# Substitutions in a minibinder designed against Burkholderiales ZapA

Target, cell division protein ZapA: MEQIDVRILDREYRLAVSPDQRERLLEAVSMVDGRMRALRDSGRVAGIDRIAVMAALQLANELLGAPAAGAGTTTTGDIIRRIRSIKEEIDAEIERQERLF

Starting binder, 65 residues: PSPEEMLDEAERRLVEEFGENDPLVMILRIIFAIMKGDGSSRESVEEALEEIEVVLEEHRRRRAS

Predicted starting complex, target first:
């Protein structure tokens, strides 16, 4: 593991990364920074921690392939509603005993 | 636990469960670094981790399918 300094919204943060994964982590930083800048510029989300979380949820939603709901992911309320919908679906299924240990 | 300790524990569990190479883990580690650096409150951290847990459950389901 090595420590790298990255710049997000013009602030520096330190991250630990293995040398093999440095390039991928820097790509992720770029995606996160871009999403955070878009959210900040929209003026709809206040506070850097809320902006960061919303950026992560947007990117996660894209990674998980939520095609039908993708059009509504631009606002905090839309993203939260989608997360709540996923949670409700999971609770209803119960997962049963697959998580018992 | 302090907000920082909560985020460190969450990060450790994410890496253990999904591996440091998982794209979602990388994104979440970045968010945790931001929240630690900005001194996020315990309440903010708790809310974020709850929202993230919902996404993680779906992530696990899709990988297992």
């Amino acid at each position: 593991m090595e420590q790298i300094d990255v710049r997000i919204l013009d602030r520096e943060y330190r991250l630990a990364v293995s040398p093999d994964q440095r390039e991928r982590l820097l790509e992720a930083v770029s995606m996160v920074d871009g999403r955070m800048r878009a959210l900040r510029d929209s003026g709809r989300v206040a506070g850097i921690d809320r902006i960061a979380v919303m950026a992560a949820l947007q990117l996660a939603n894209e990674l998980l392939g939520a095609p039908a709901a993708g059009a509504g992911t631009t606002t905090t309320g839309d993203i939260i509603r989608r997360i709540r919908s996923i949670k409700e679906e999971i609770d209803a299924e119960i997962e049963r005993q697959e998580r018992l240990f | 636990p302090s907000p920082e300790e909560m985020l460190d524990e969450a990060e450790r569990r994410l890496v253990e469960e999904f591996g440091e190479n998982d794209p979602l883990v990388m994104i979440l580690r970045i968010i945790f670094a931001i929240m630690k650096g900005d001194g996020s409150s315990r309440e903010s951290v708790e809310e974020a981790l709850e929202e993230i847990e919902v996404v993680l459950e779906e992530h696990r389901r899709r990988r297992a399918s």

The site was largely helical. Binder helix 2 laid M26, I27, I30, I31 and I34 along a hydrophobic target surface that included L25, V32, M36, A52 and A56. Binder helix 3 reached target R50, L64 and the helix bearing I83 and I86.

All structures were computed, and binding changes reflect a prediction model's assessment of each interface rather than measurements. Each mutant was built on and compared with the reference, the best design up to that point.

## 1. M35F+E47D+R62L

M35F+E47D+R62L was scored as a large loss in predicted binding. Binder M35 had packed against target D49, E47 had grazed target R50, and R62 had hydrogen-bonded to the backbone of target L64. The mutant could not be placed reliably. A rigid ring at position 35 may have fitted poorly, but no substitution was tested alone.

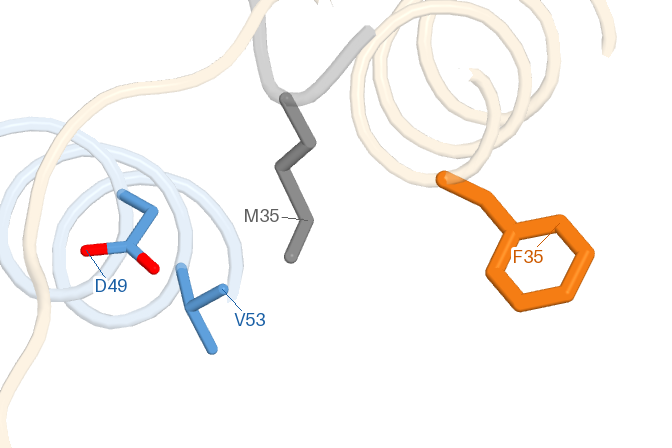
M35F near target D49 and V53, overlaid on the earlier pose, with the old side chain gray, the new orange and target residues blue. These views use one predicted model apiece and draw its polar contacts as dashes; the description keeps to bonds found in a majority of the models.

## 2. I30L+S40V+E51A

For predicted binding, I30L+S40V+E51A was strongly detrimental. Binder I30 had nestled among target L25, A28, V29 and V32, loop residue S40 had brushed target D49, and E51 had formed a salt bridge with target R50. No dependable pose emerged. Reshaping a central hydrophobic side chain and removing a charge pair were both plausible causes.

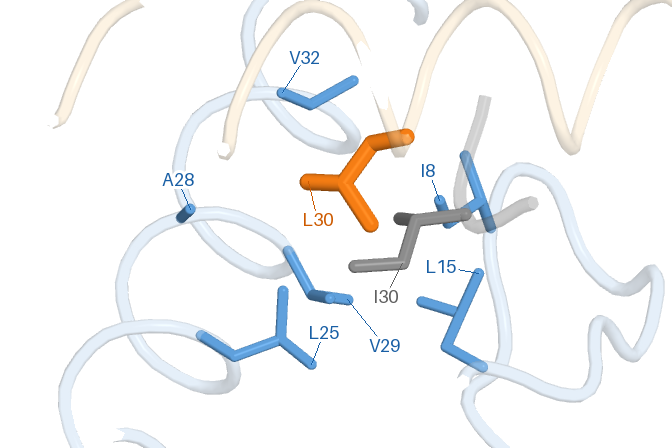
I30L with target I8, L15, L25, A28, V29 and V32.

## 3. N21G

Judged against the reference, N21G conferred improved predicted binding. Binder loop residue 21 traded a hydrogen bond to target Q21 for one from its backbone to target R24. Binder E20 gained a bond to the backbone of target S18, while I31 lost contact with target V53. Glycine's conformational freedom may have let the loop settle more favorably. This mutant became the reference.

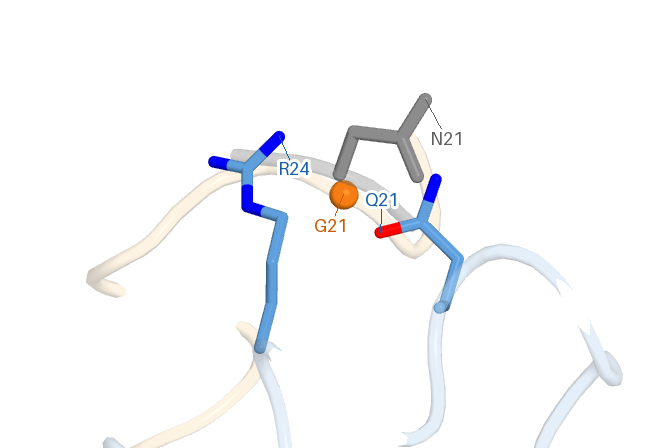
N21G with target Q21 and R24.

## 4. I31V+I34Y+E51A

The I31V+I34Y+E51A mutant showed greatly reduced predicted binding. Binder I31 had contacted target V32, A52 and A56, and I34 had occupied a pocket lined by target I8, Y13, M36, I48 and A52. Valine could have left a gap, tyrosine could have crowded the pocket, and alanine could not pair with target R50. With no reliable pose, these explanations remained conjectural.

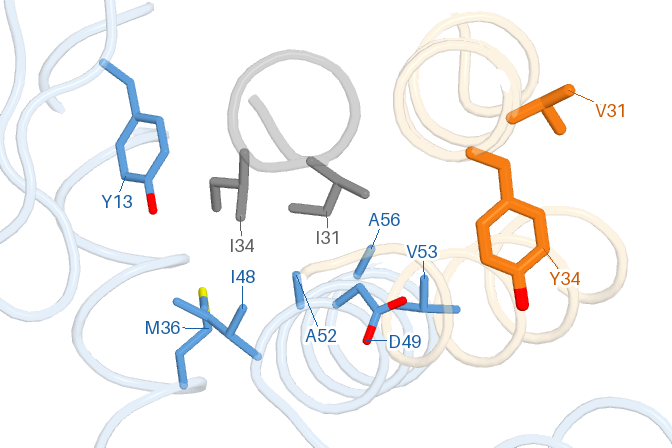
I34Y and I31V near target Y13, M36, I48, A52 and A56, overlaid on the earlier pose.

## 5. R62A

R62A was neutral for predicted binding. Near the end of binder helix 3, arginine had packed against target L64 and hydrogen-bonded to its backbone. Alanine made no consistent contact, suggesting that these peripheral interactions contributed little. The reference kept R62.

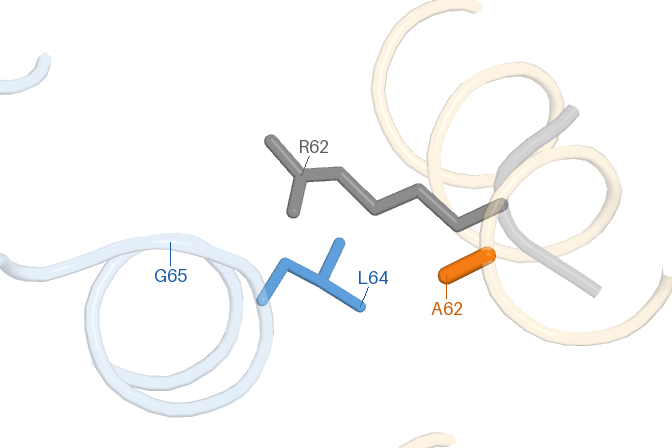
R62A with target L64 and G65.

## 6. G21M+I34F+H59D

The verdict on G21M+I34F+H59D was a large predicted loss, and the binding pose was uncertain. The substitutions replaced the binder glycine bonded to target R24, put a ring at the pocket-filling position 34, and added a charge where H59 had touched hydrophobic target L64. Both aromatic replacements of I34 thus fared badly, though each had accompanying changes.

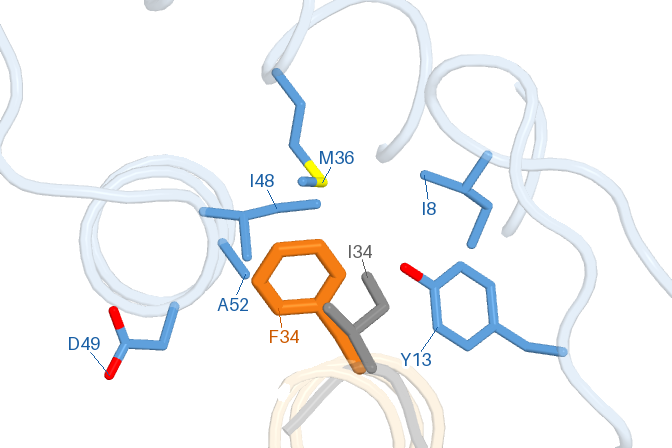
I34F near target I8, Y13, M36, I48 and A52, overlaid on the earlier pose.

## 7. E20S+R29H+I34L

For modelled binding, E20S+R29H+I34L was detrimental. Binder S20 hydrogen-bonded to target Q21 but lacked glutamate's bonds to target S18. H29 kept the bond to the backbone of target A16 and added packing on target L25. L34 retained isoleucine's pocket partners, although binder I31 lost target V32. Lost loop bonds or subtly altered packing could have been responsible.

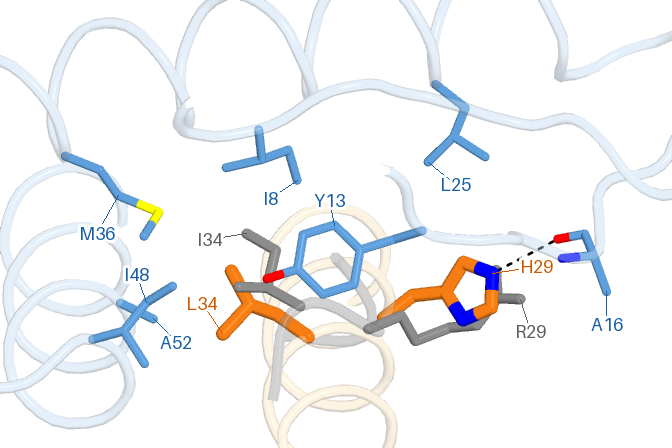
I34L and R29H with target I8, Y13, A16, L25, M36, I48 and A52.

## 8. R62N

Relative to the reference, R62N conferred essentially no change in predicted binding. Asparagine preserved the hydrogen bond to the backbone of target L64 but not the packing. Like the alanine result, this suggested a tolerant binder position. The substitution was not retained.

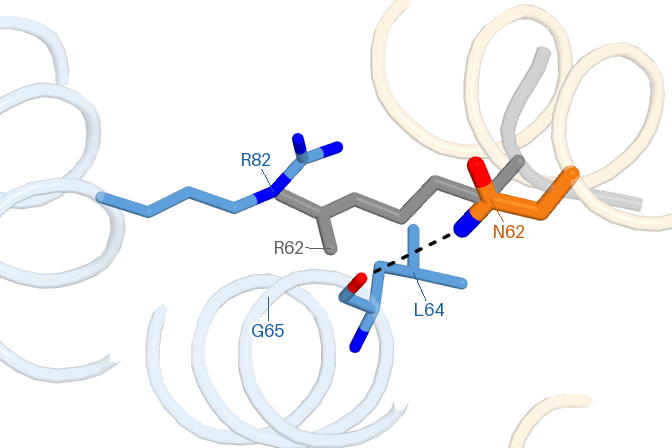
R62N with target L64, G65 and R82.

## 9. M26N

The M26N mutant showed about the same predicted binding. In binder helix 2, methionine had lain across target Q21, R24 and L25, whereas the shorter, polar asparagine reached only L25. A long hydrophobic side chain seemed dispensable at this edge of the site. M26 stayed in the reference.

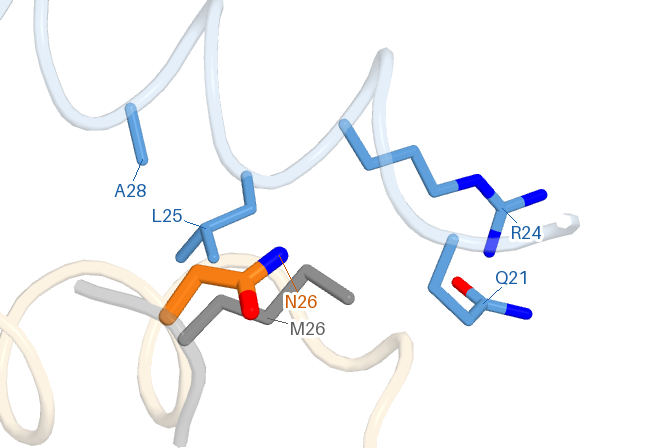
M26N with target Q21, R24, L25 and A28.

## 10. E20Q

The E20Q change was neutral for computed binding and was not adopted. Binder E20 had hydrogen-bonded to target S18 and packed against target Q21, while uncharged glutamine touched target M1 instead. The S18 bonds therefore appeared expendable, making their loss a less convincing explanation for mutant 7.

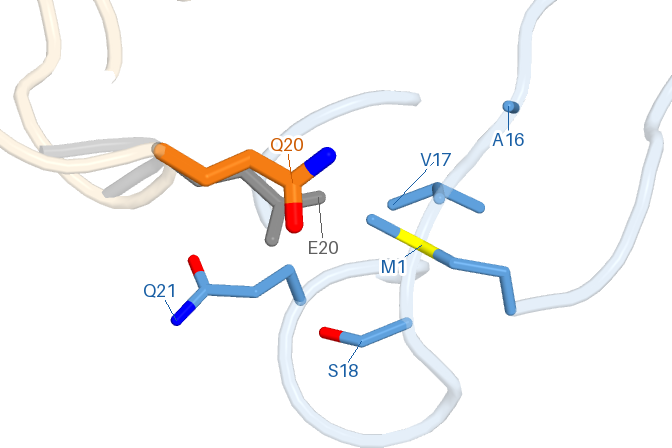
E20Q with target M1, A16, V17, S18 and Q21.

## 11. G21F+V54A+E58R

G21F+V54A+E58R registered a loss in predicted binding. Binder F21 rested on target D20 and Q21 without glycine's bond to target R24, and binder E20 lost its bond to the target S18 backbone. A54 gave up marginal contacts with target I83 and K87. R58 stayed against target L64 and added a hydrogen bond to target N61. Undoing the loop arrangement of mutant 3 may have outweighed that addition.

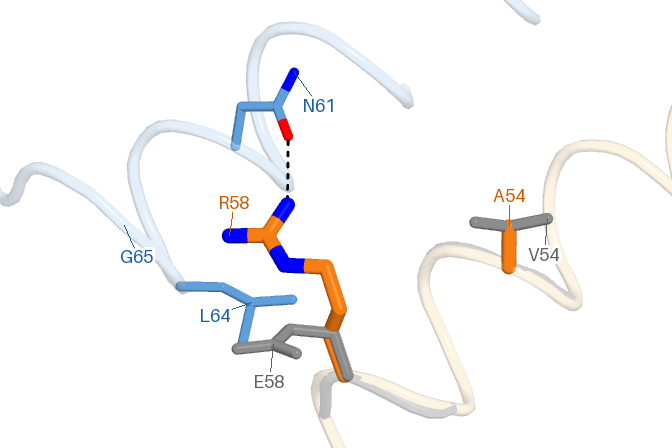
E58R and V54A with target N61, L64 and G65, the old binder overlaid on the new pose.

## 12. E58A

For predicted binding, E58A was beneficial. In binder helix 3, glutamate had lain against target L64. Alanine contacted target K87 instead, and binder H59 also left L64. A small, helix-favoring residue may have eased packing while removing a charge from beside a hydrophobic side chain. E58A joined N21G in the reference.

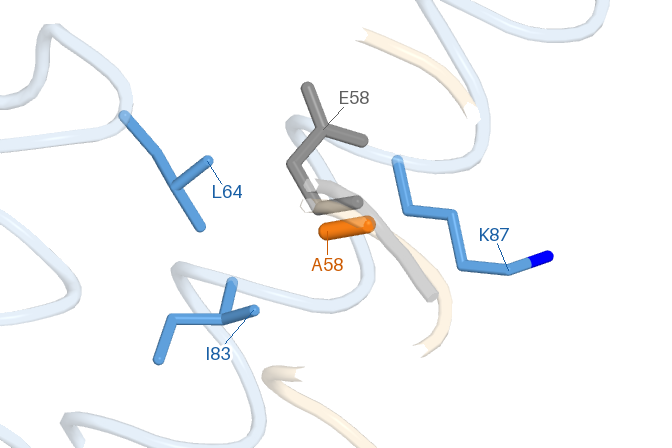
E58A with target L64, I83 and K87.

## 13. E47R

Judged against the reference, E47R left predicted binding about the same. Binder E47 had only skimmed target R50. Arginine packed against it but brought two positive charges together, effects that may have cancelled. The reference was unchanged.

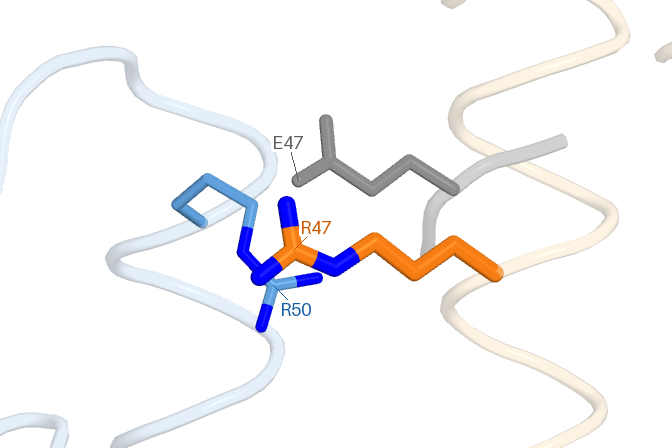
E47R with target R50.

## 14. R29A+S40P+A48Q

The R29A+S40P+A48Q mutant showed sharply reduced predicted binding. Binder position 29 lost its hydrogen bond to the target A16 backbone, and position 40 lost one to target D49. Q48 pressed against target D49 and V53, where alanine had made only light contact with target R50 and V53. Binder A33 also lost target L15, and D38 its bond to target Y13. Missing polar anchors, proline's rigidity or crowding could each have contributed.

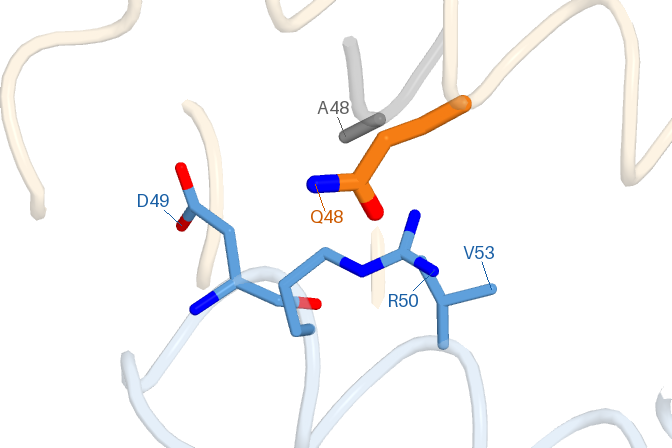
A48Q with target D49, R50 and V53.

## 15. D38A+E47R+S65Q

The D38A+E47R+S65Q combination helped predicted binding. Binder A38 merely brushed target I48, surrendering a salt bridge with target R11 and a hydrogen bond to target Y13, but also removing a negative charge near target D49. R47, still beside target R50, now formed a salt bridge with target E93. Terminal Q65 lightly touched target A71 and G72, and binder A33 lost target L15.

Because E47R alone had been neutral, the gain presumably needed at least one of the other substitutions, perhaps through relief of charge repulsion. All three were carried forward.

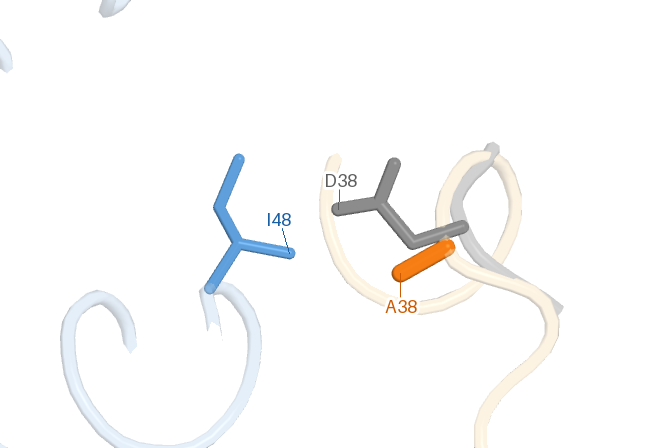
D38A with target I48, the old binder overlaid on the new pose.

## 16. E51W

E51W was scored as a predicted loss. In binder helix 3, tryptophan replaced the salt bridge to target R50 with packing against target L57 and I86. Binder I31 gained target V53, A58 gained target I79, and R47 no longer sat close to target R50. These changes apparently did not compensate for the missing charge pair or the added bulk.

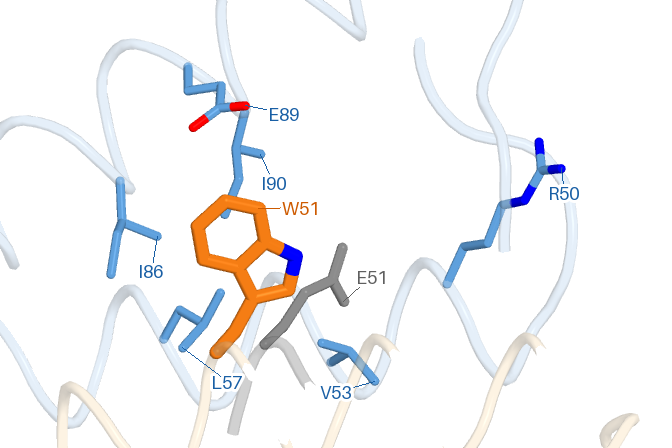
E51W with target R50, V53, L57, I86, E89 and I90.

## 17. E20R+A48R+E57K

For predicted binding, E20R+A48R+E57K was strongly detrimental. Binder R20 exchanged the bonds to target S18 for contact with target M1, R48 packed on target R50 and V53, and K57 reached target I86 and I90. Binder I52 and V55 gained contacts, but I27 and I31 both lost target V32. Bulk and positive charge near target R50 may have shifted helix 2 from its hydrophobic seat.

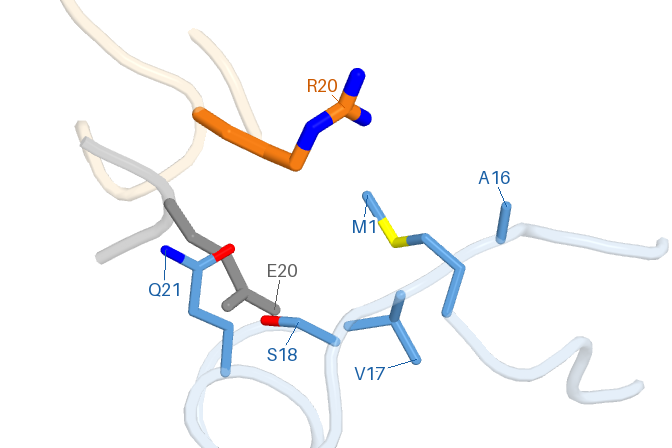
E20R with target M1, A16, V17, S18 and Q21.

## Final design and target preferences

The best design was mutant 15, carrying N21G+D38A+E47R+E58A+S65Q. It had a confidently modelled interface and far better predicted binding than the starting binder.

Final sequence: PSPEEMLDEAERRLVEEFGEGDPLVMILRIIFAIMKGAGSSRESVERALEEIEVVLEAHRRRRAQ

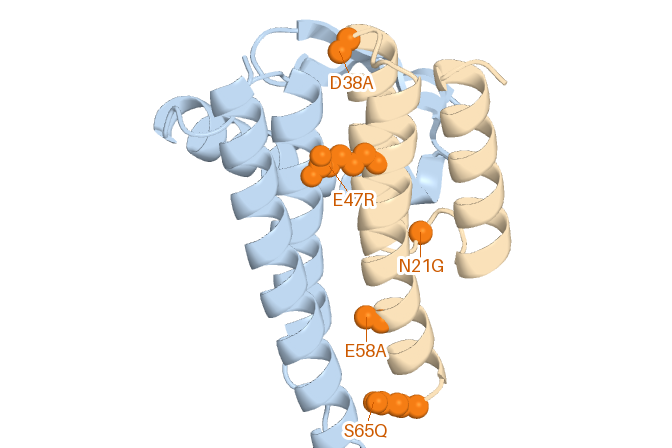
The final complex, with the target pale blue, the binder pale orange and side chains differing from the start shown as orange spheres.

The predictions favored an aliphatic face on binder helix 2, with I27, I30 and I31 around target V32, and I34 in the pocket by target Y13, M36 and I48. Every mutant altering I30, I31 or I34 fared worse, although none isolated those changes.

Around this core, the clearest preferences were for glycine at binder position 21, alanine at 58, and glutamate at 51 to pair with target R50. Combined substitutions gave more tentative support to hydrogen bonds from binder R29 to the target A16 backbone and from S40 to target D49, and to A38 together with R47 and Q65. Binder positions 20, 26 and 62 tolerated the single substitutions tried.

The predictions argued against trading the binder's E51 salt bridge for hydrophobic bulk and, less certainly, against aromatic rings at position 34 or large side chains at 21 and 48.